Side-chain changes in a minibinder against an ArsR family regulator

The target was a bacterial transcriptional regulator of the ArsR family. The site was a largely helical surface with a few adjoining loop residues.

Target sequence: MNDICSTNCKTAQLIAANRKKISRYKNFSKAVVFYKLLGNQTRQKILLILIKSELCVCDIAESINLSVPATSQQLKMLKQAGILVQRNTGKMVYYSFANLEVEGVITSLLSNIIEKI

Starting minibinder, 78 residues: SLSQEEIEKALKSVFSSATARILEALKNGDVDEAIRIAREGLDGLDFIAESFPLDPANRKRQKSFSGSLEWLIRFLES

In silico complex, binder last:
């Protein structure tokens, strides 16, 4: 077992302070889930092409150069998070932002993450 | 007195500043701070709407930005 930390560190006060700092925050899991949703390149591309648009799964897959099953998996994750909704029309499955409010905030958050050329 | 173009820029500035700061708070795991910033943004949007006459486009813009921040608050509180 490798021990990368000295047992004689003068860290007791620092550790207590850091633990107090951590304890001032709650809902770490919610923040991590939200950040991970937007920190994935494939999901960023999906959200970008859906801005002001509604697209079927096949057109989304073609646009982002992924298989339909892989694309569908990503779309289901975004739907489960409440960001997207699906609409079935006959044999076609379409996706869009859940509403204008979700679209508005996601668009603004993405502009702070990805660079427009 | 502000022009409608200046009011538009003010609304956009409040919203974009709020979302940038919210993203930073979420990167630090601080959901309570993210909610606080979103509420500050709502207050700023309301202040602009109460202080200046908004044309229909700016009224729609203000309501859309407010709805976006309200949705984010509900998402973070759920």
């Amino acid at each position: 077992m490798n021990d990368i930390c000295s047992t004689n560190c003068k860290t007791a006060q620092l550790i207590a302070a850091n633990r107090k700092k951590i304890s001032r925050y709650k809902n770490f899991s919610k923040a991590v889930v939200f950040y991970k949703l937007l920190g994935n390149q494939t999901r960023q591309k999906i959200l970008l092409i859906l801005i002001k648009s509604e697209l079927c799964v096949c057109d989304i897959a073609e646009s982002i150069n992924l298989s339909v099953p892989a694309t569908s998996q990503q779309l289901k994750m975004l739907k489960q998070a409440g960001i997207l909704v699906q609409r079935n029309t006959g044999k076609m499955v379409y996706y869009s932002f859940a509403n204008l409010e979700v679209e508005g905030v996601i668009t603004s958050l993405l502009s702070n993450i990805i660079e427009k050329i | 007195s502000l022009s409608q173009e200046e009011i538009e820029k003010a609304l956009k500035s409040v919203f974009s500043s709020a979302t940038a700061r919210i993203l930073e708070a979420l990167k630090n795991g601080d959901v309570d701070e993210a909610i606080r910033i979103a509420r500050e943004g709502l207050d700023g949007l309301d202040f602009i709407a109460e202080s200046f006459p908004l044309d229909p486009a700016n009224r729609k813009r203000q309501k859309s930005f407010s709805g976006s921040l309200e949705w984010l608050i509900r998402f973070l509180e759920s």

All structures and binding effects were model predictions, and experiments might show otherwise. Each variant was made from the best design so far, the incumbent, and replaced it only if predicted to bind better.

1. F75L shrank an aromatic residue in binder helix 3. Its original contacts were unknown, as the starting design could not be placed reliably on the target. The model estimated that F75L diminished binding. The variant's placement was also uncertain, leaving no structural explanation.

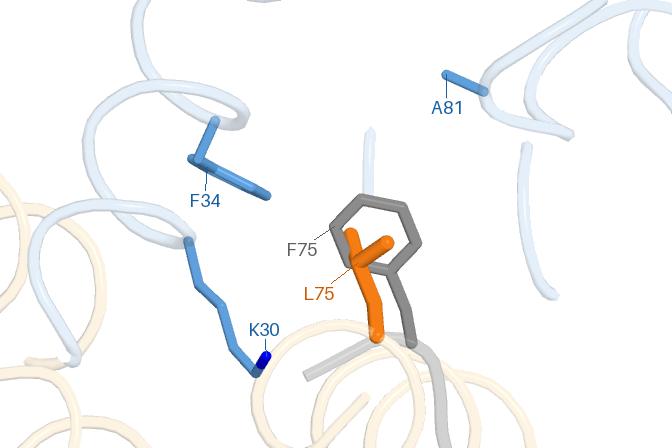
F75L near target K30, F34 and A81, with the old side chain gray, the new one orange and target residues blue. Only one of the repeated predictions is pictured each time, with dashes for its possible hydrogen bonds; the discussion ignores those that don't recur across predictions.

2. T19S removed a methyl group in binder helix 1, where contacts were likewise undefined. Compared with the incumbent, the variant was predicted to bind more weakly. It too lacked a dependable binding geometry, so the cause remained open.

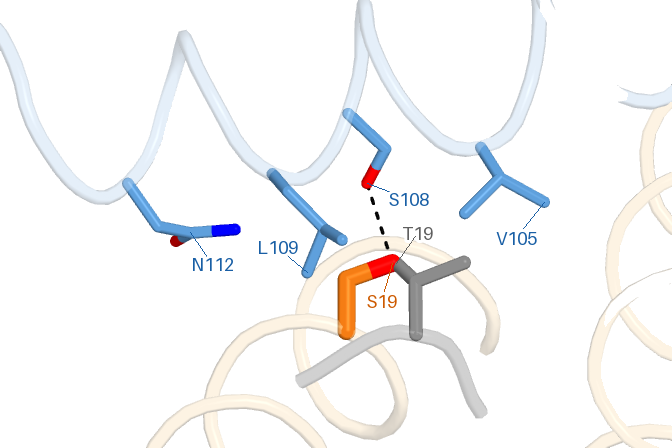
T19S beside target V105, S108, L109 and N112.

3. S64I replaced a small polar residue in binder helix 3 that had no assignable partner. Against the target, S64I made for a far better predicted binder and was kept. The complex now had a credible arrangement, with binder I64 against target L100. This hydrophobic pairing probably anchored the helix as serine could not.

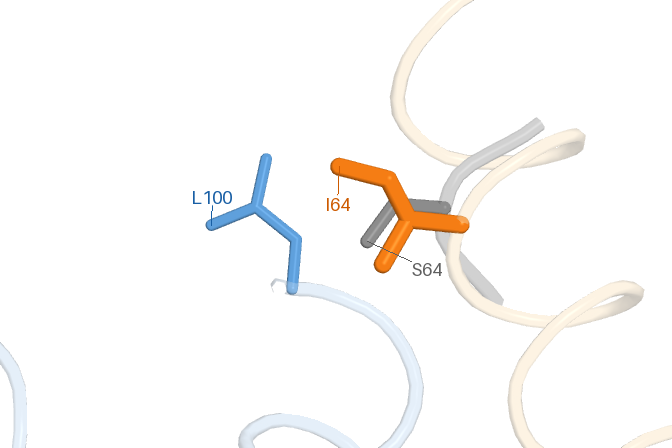
S64I next to target L100.

4. F75W enlarged binder F75, which rested on target F34 and hydrogen-bonded through its backbone to target K30. Binding was expected to be stronger than the incumbent's, and the change was retained. W75 preserved both interactions, packed against K30 and hydrogen-bonded to the backbone of target A81. The indole's broader face and NH donor plausibly both helped.

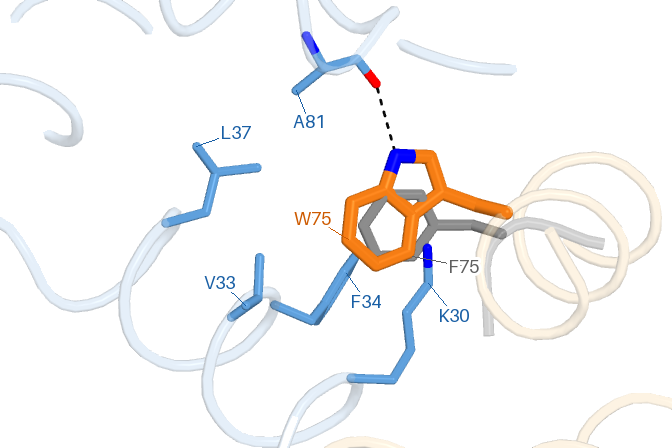
F75W among target K30, V33, F34, L37 and A81.

5. G29V and S78Q altered two binder loop residues. G29 grazed target Y25, F28 and A31, while S78 hydrogen-bonded to target K30. The model estimated that the pair left binding about the same, and neither was kept. V29 packed against target F28, Q78 lost the hydrogen bond, and the binder L76 backbone gained one to target N27. Gains and losses may have cancelled.

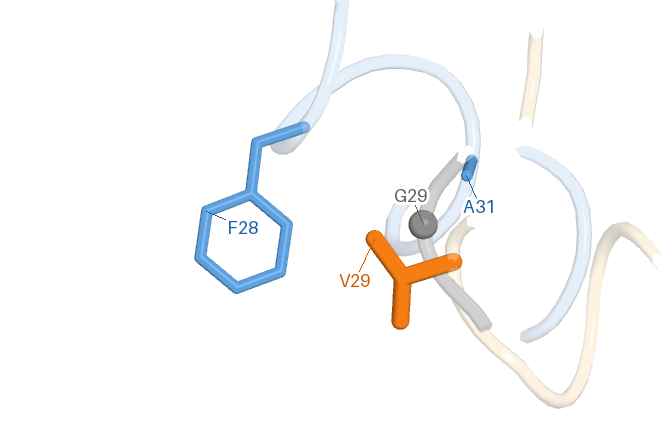
G29V near target F28 and A31.

6. L23F put a ring in binder helix 1, where leucine contacted target N112 and I113. Relative to the incumbent, modelled binding was weaker. F23 retained both partners and also reached target Y35, so the contacts did not explain the loss. The rigid ring may have fitted less comfortably.

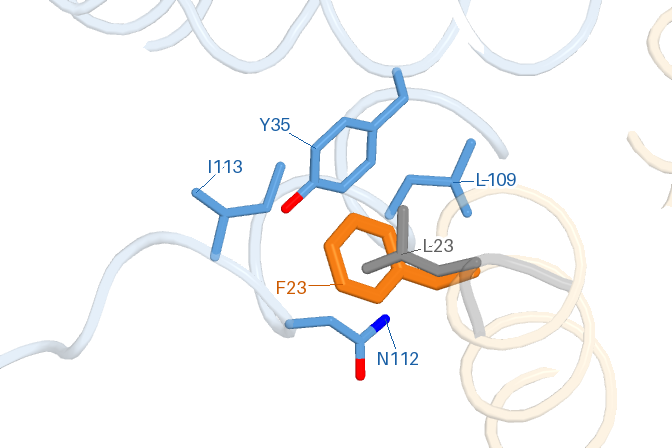
L23F among target Y35, L109, N112 and I113.

7. G67P replaced a glycine in binder helix 3 that only brushed target E101. The change made for a far worse predicted binder. This came despite added packing of binder P67, L23 and D32 on target E101, L109 and K26, respectively. Proline lacks a backbone NH and probably disrupted the helix carrying I64 and W75.

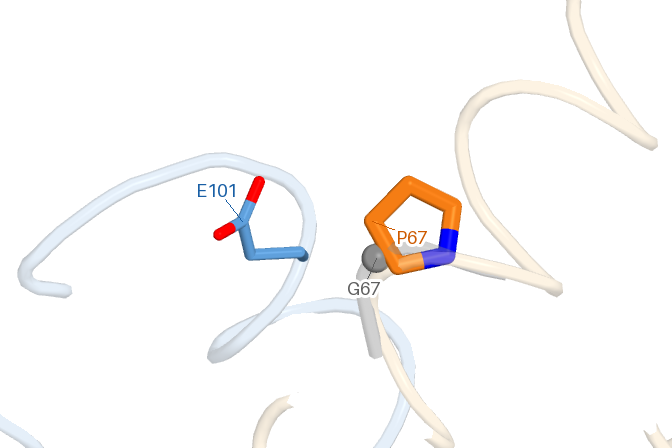
G67P beside target E101.

8. L26W enlarged a residue of binder helix 1 that lay against target A31 and F34. Binding was expected to be far weaker than the incumbent's. W26 kept only F34, binder D30 left target Y25, and the binder W75 backbone lost its hydrogen bond to target K30. The indole was probably too bulky, displacing neighbouring parts of the interface.

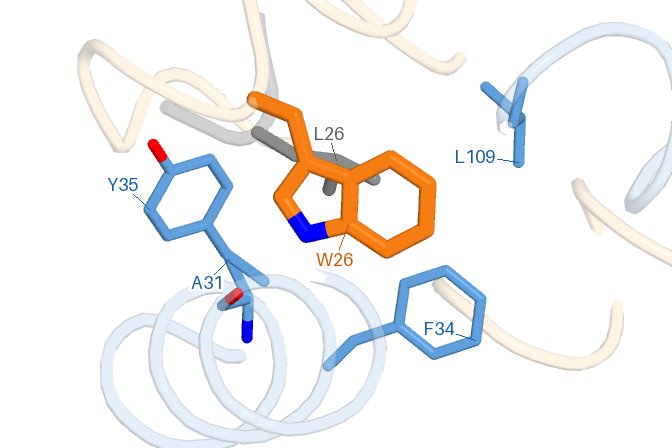
L26W near target A31, F34, Y35 and L109.

9. L72F introduced a ring in binder helix 3, where leucine touched target F34 and V105. The model estimated that L72F boosted binding, and it was carried forward. F72 additionally reached target L109. Binder L23 gained packing on target F34 and a backbone hydrogen bond to target Y35, which binder L26 now also contacted. The ring may have helped seat both helices on this hydrophobic patch.

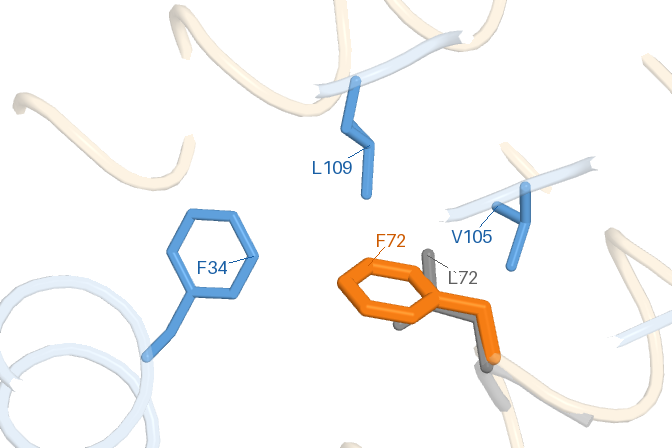
L72F among target F34, V105 and L109.

10. A20P changed an alanine in binder helix 1 that lightly touched target N112. Variant and incumbent were predicted to bind about equally, so alanine stayed. P20 packed against N112, binder T19 hydrogen-bonded to it, and binder L23 and V31 gained packing. However, binder L23 and K27 lost interactions with target Y35, possibly offsetting those gains.

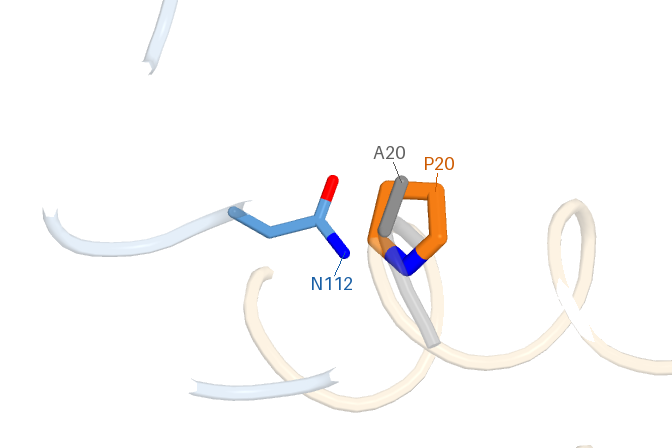
A20P next to target N112.

11. S68G removed a side chain from binder helix 3 that touched target E101 and V105 and hydrogen-bonded to the E101 backbone. The change made for a better predicted binder and was adopted. G68 scarcely touched either residue, and some binder contacts with target Y35 and V105 disappeared. However, binder I22 now met target L109, and binder W71 met target I83. Glycine may have let the helices settle more favorably.

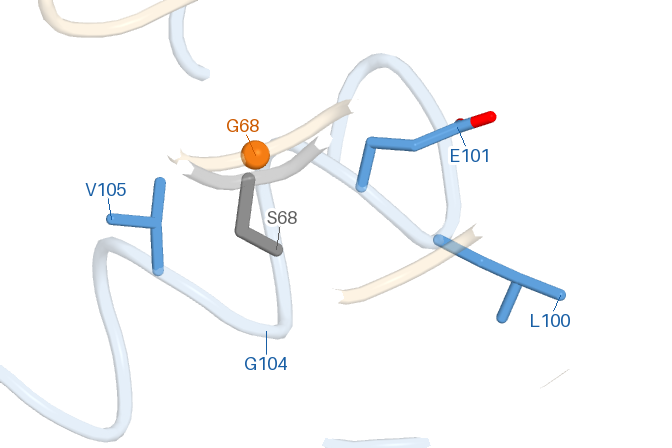
S68G near target L100, E101, G104 and V105.

12. T19W and W71N changed binder helices 1 and 3 together. T19 hydrogen-bonded to target S108 and packed against it and L109, while W71 lay against target I83, V102, V105 and I106. Binding was expected to be far weaker than the incumbent's. The variant could no longer be positioned reliably. Loss of hydrophobic packing at 71, crowding at 19, or both could have been responsible.

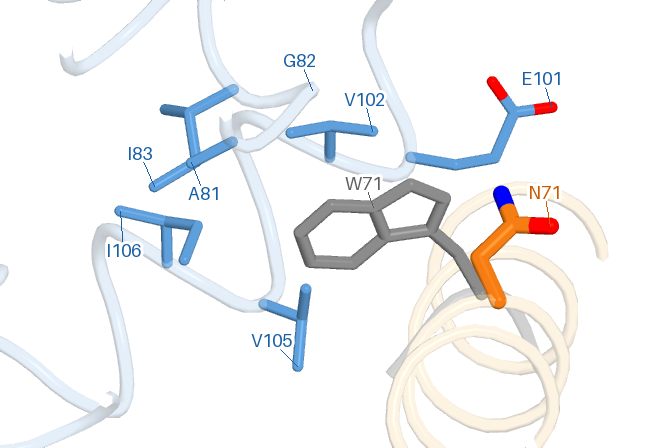
W71N, laid onto the earlier design's pose, near target I83, V102, V105 and I106.

13. A20S added a hydroxyl to binder A20, at the fringe of target N112. The model estimated that binding was essentially unchanged, and the incumbent stood. Serine made the same marginal contact, suggesting that this position contributed little.

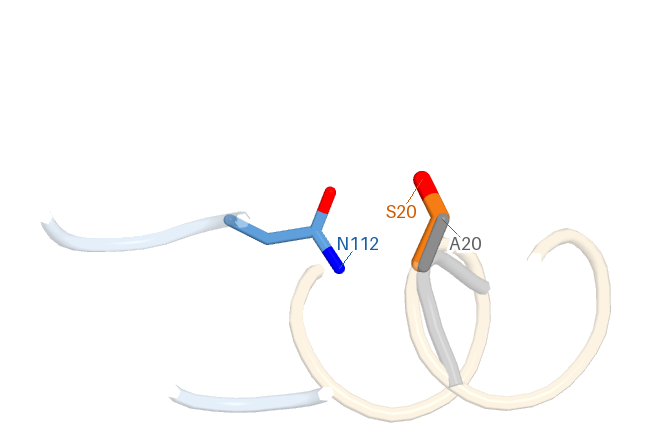
A20S beside target N112.

14. V31T changed a residue in binder helix 2 that contacted target N27, K30 and A31, while F72L restored leucine where the ring touched target F34 and L109. Compared with the incumbent, the variant was predicted to bind tighter, and both changes were kept. T31 retained N27 and hydrogen-bonded to the target A31 backbone, while L72 kept only F34. Binder L23 shifted from target F34 to L109, and binder L26 and W71 gained target Y35 and F34, respectively. This repacking may have made the ring dispensable, but neither change could be credited alone.

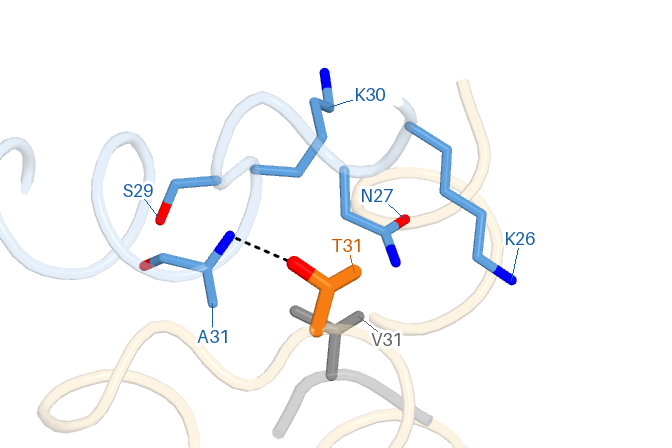
V31T near target N27, K30 and A31.

15. S78N lengthened the binder's terminal serine, which hydrogen-bonded to target K30. Binding was expected to be on par with the incumbent's, and serine remained. N78 only skimmed K30, while binder W75 gained contact with target L37. The terminal hydrogen bond was probably worth little.

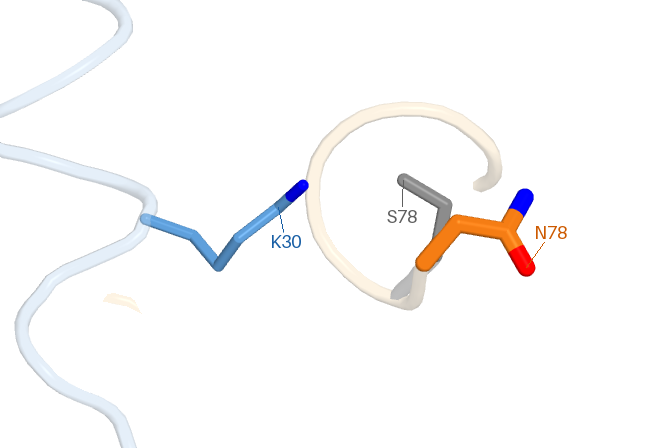
S78N next to target K30.

16. T31A trimmed binder T31, which touched target N27 and hydrogen-bonded to the target A31 backbone. The change made for an essentially unchanged predicted binder and was not adopted. Alanine packed against both target residues without that bond, suggesting that the hydroxyl was not essential.

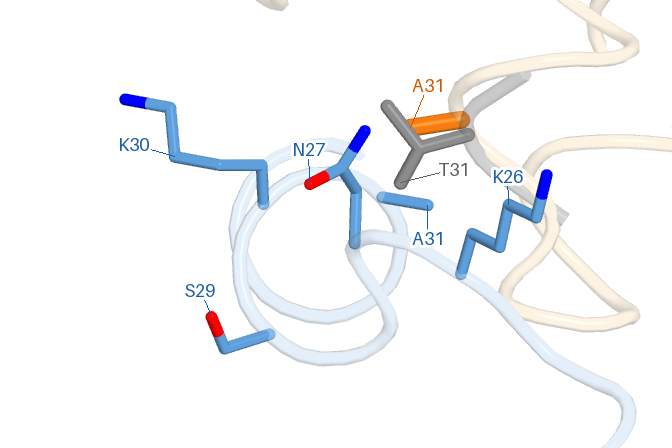
T31A near target N27, K30 and A31.

The best design was variant 14, which carried V31T, S64I, S68G and F75W. It had a confidently modelled interface and was predicted to bind far better than the start.

Final sequence: SLSQEEIEKALKSVFSSATARILEALKNGDTDEAIRIAREGLDGLDFIAESFPLDPANRKRQKIFSGGLEWLIRWLES

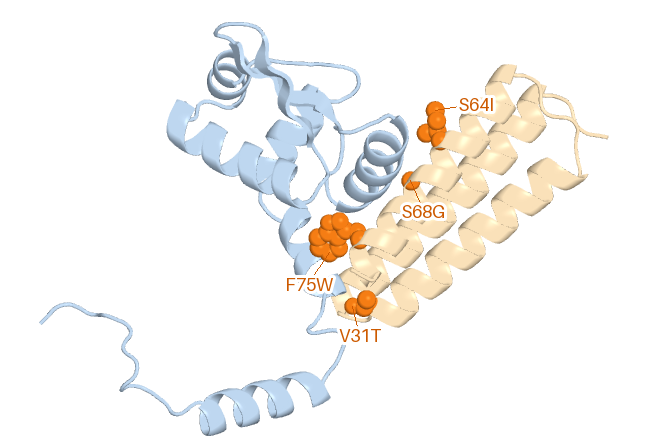
The final complex, with the target pale blue, the binder pale orange and side chains that differ from the start as orange spheres.

Overall, the predictions favored hydrophobic coverage of the target's helices, matched in size to each position. On binder helix 3, this meant isoleucine at 64 against target L100, glycine rather than serine at 68, and tryptophan at 75 to cover target F34 and bond to the target A81 backbone. Binder W71 spanned target F34, I83, V102, V105 and I106, although it was never changed alone. Binder position 72 accommodated leucine or phenylalanine.

On binder helix 1, F15 and T19 met the surface around target S108, with threonine favored over serine at 19. Leucines at 23 and 26 flanked target Y35. Binder positions 20, 31 and 78 were more tolerant. The predictions argued against aromatic bulk at binder 23 or 26, proline at 67, leucine at 75, and the combination of T19W and W71N.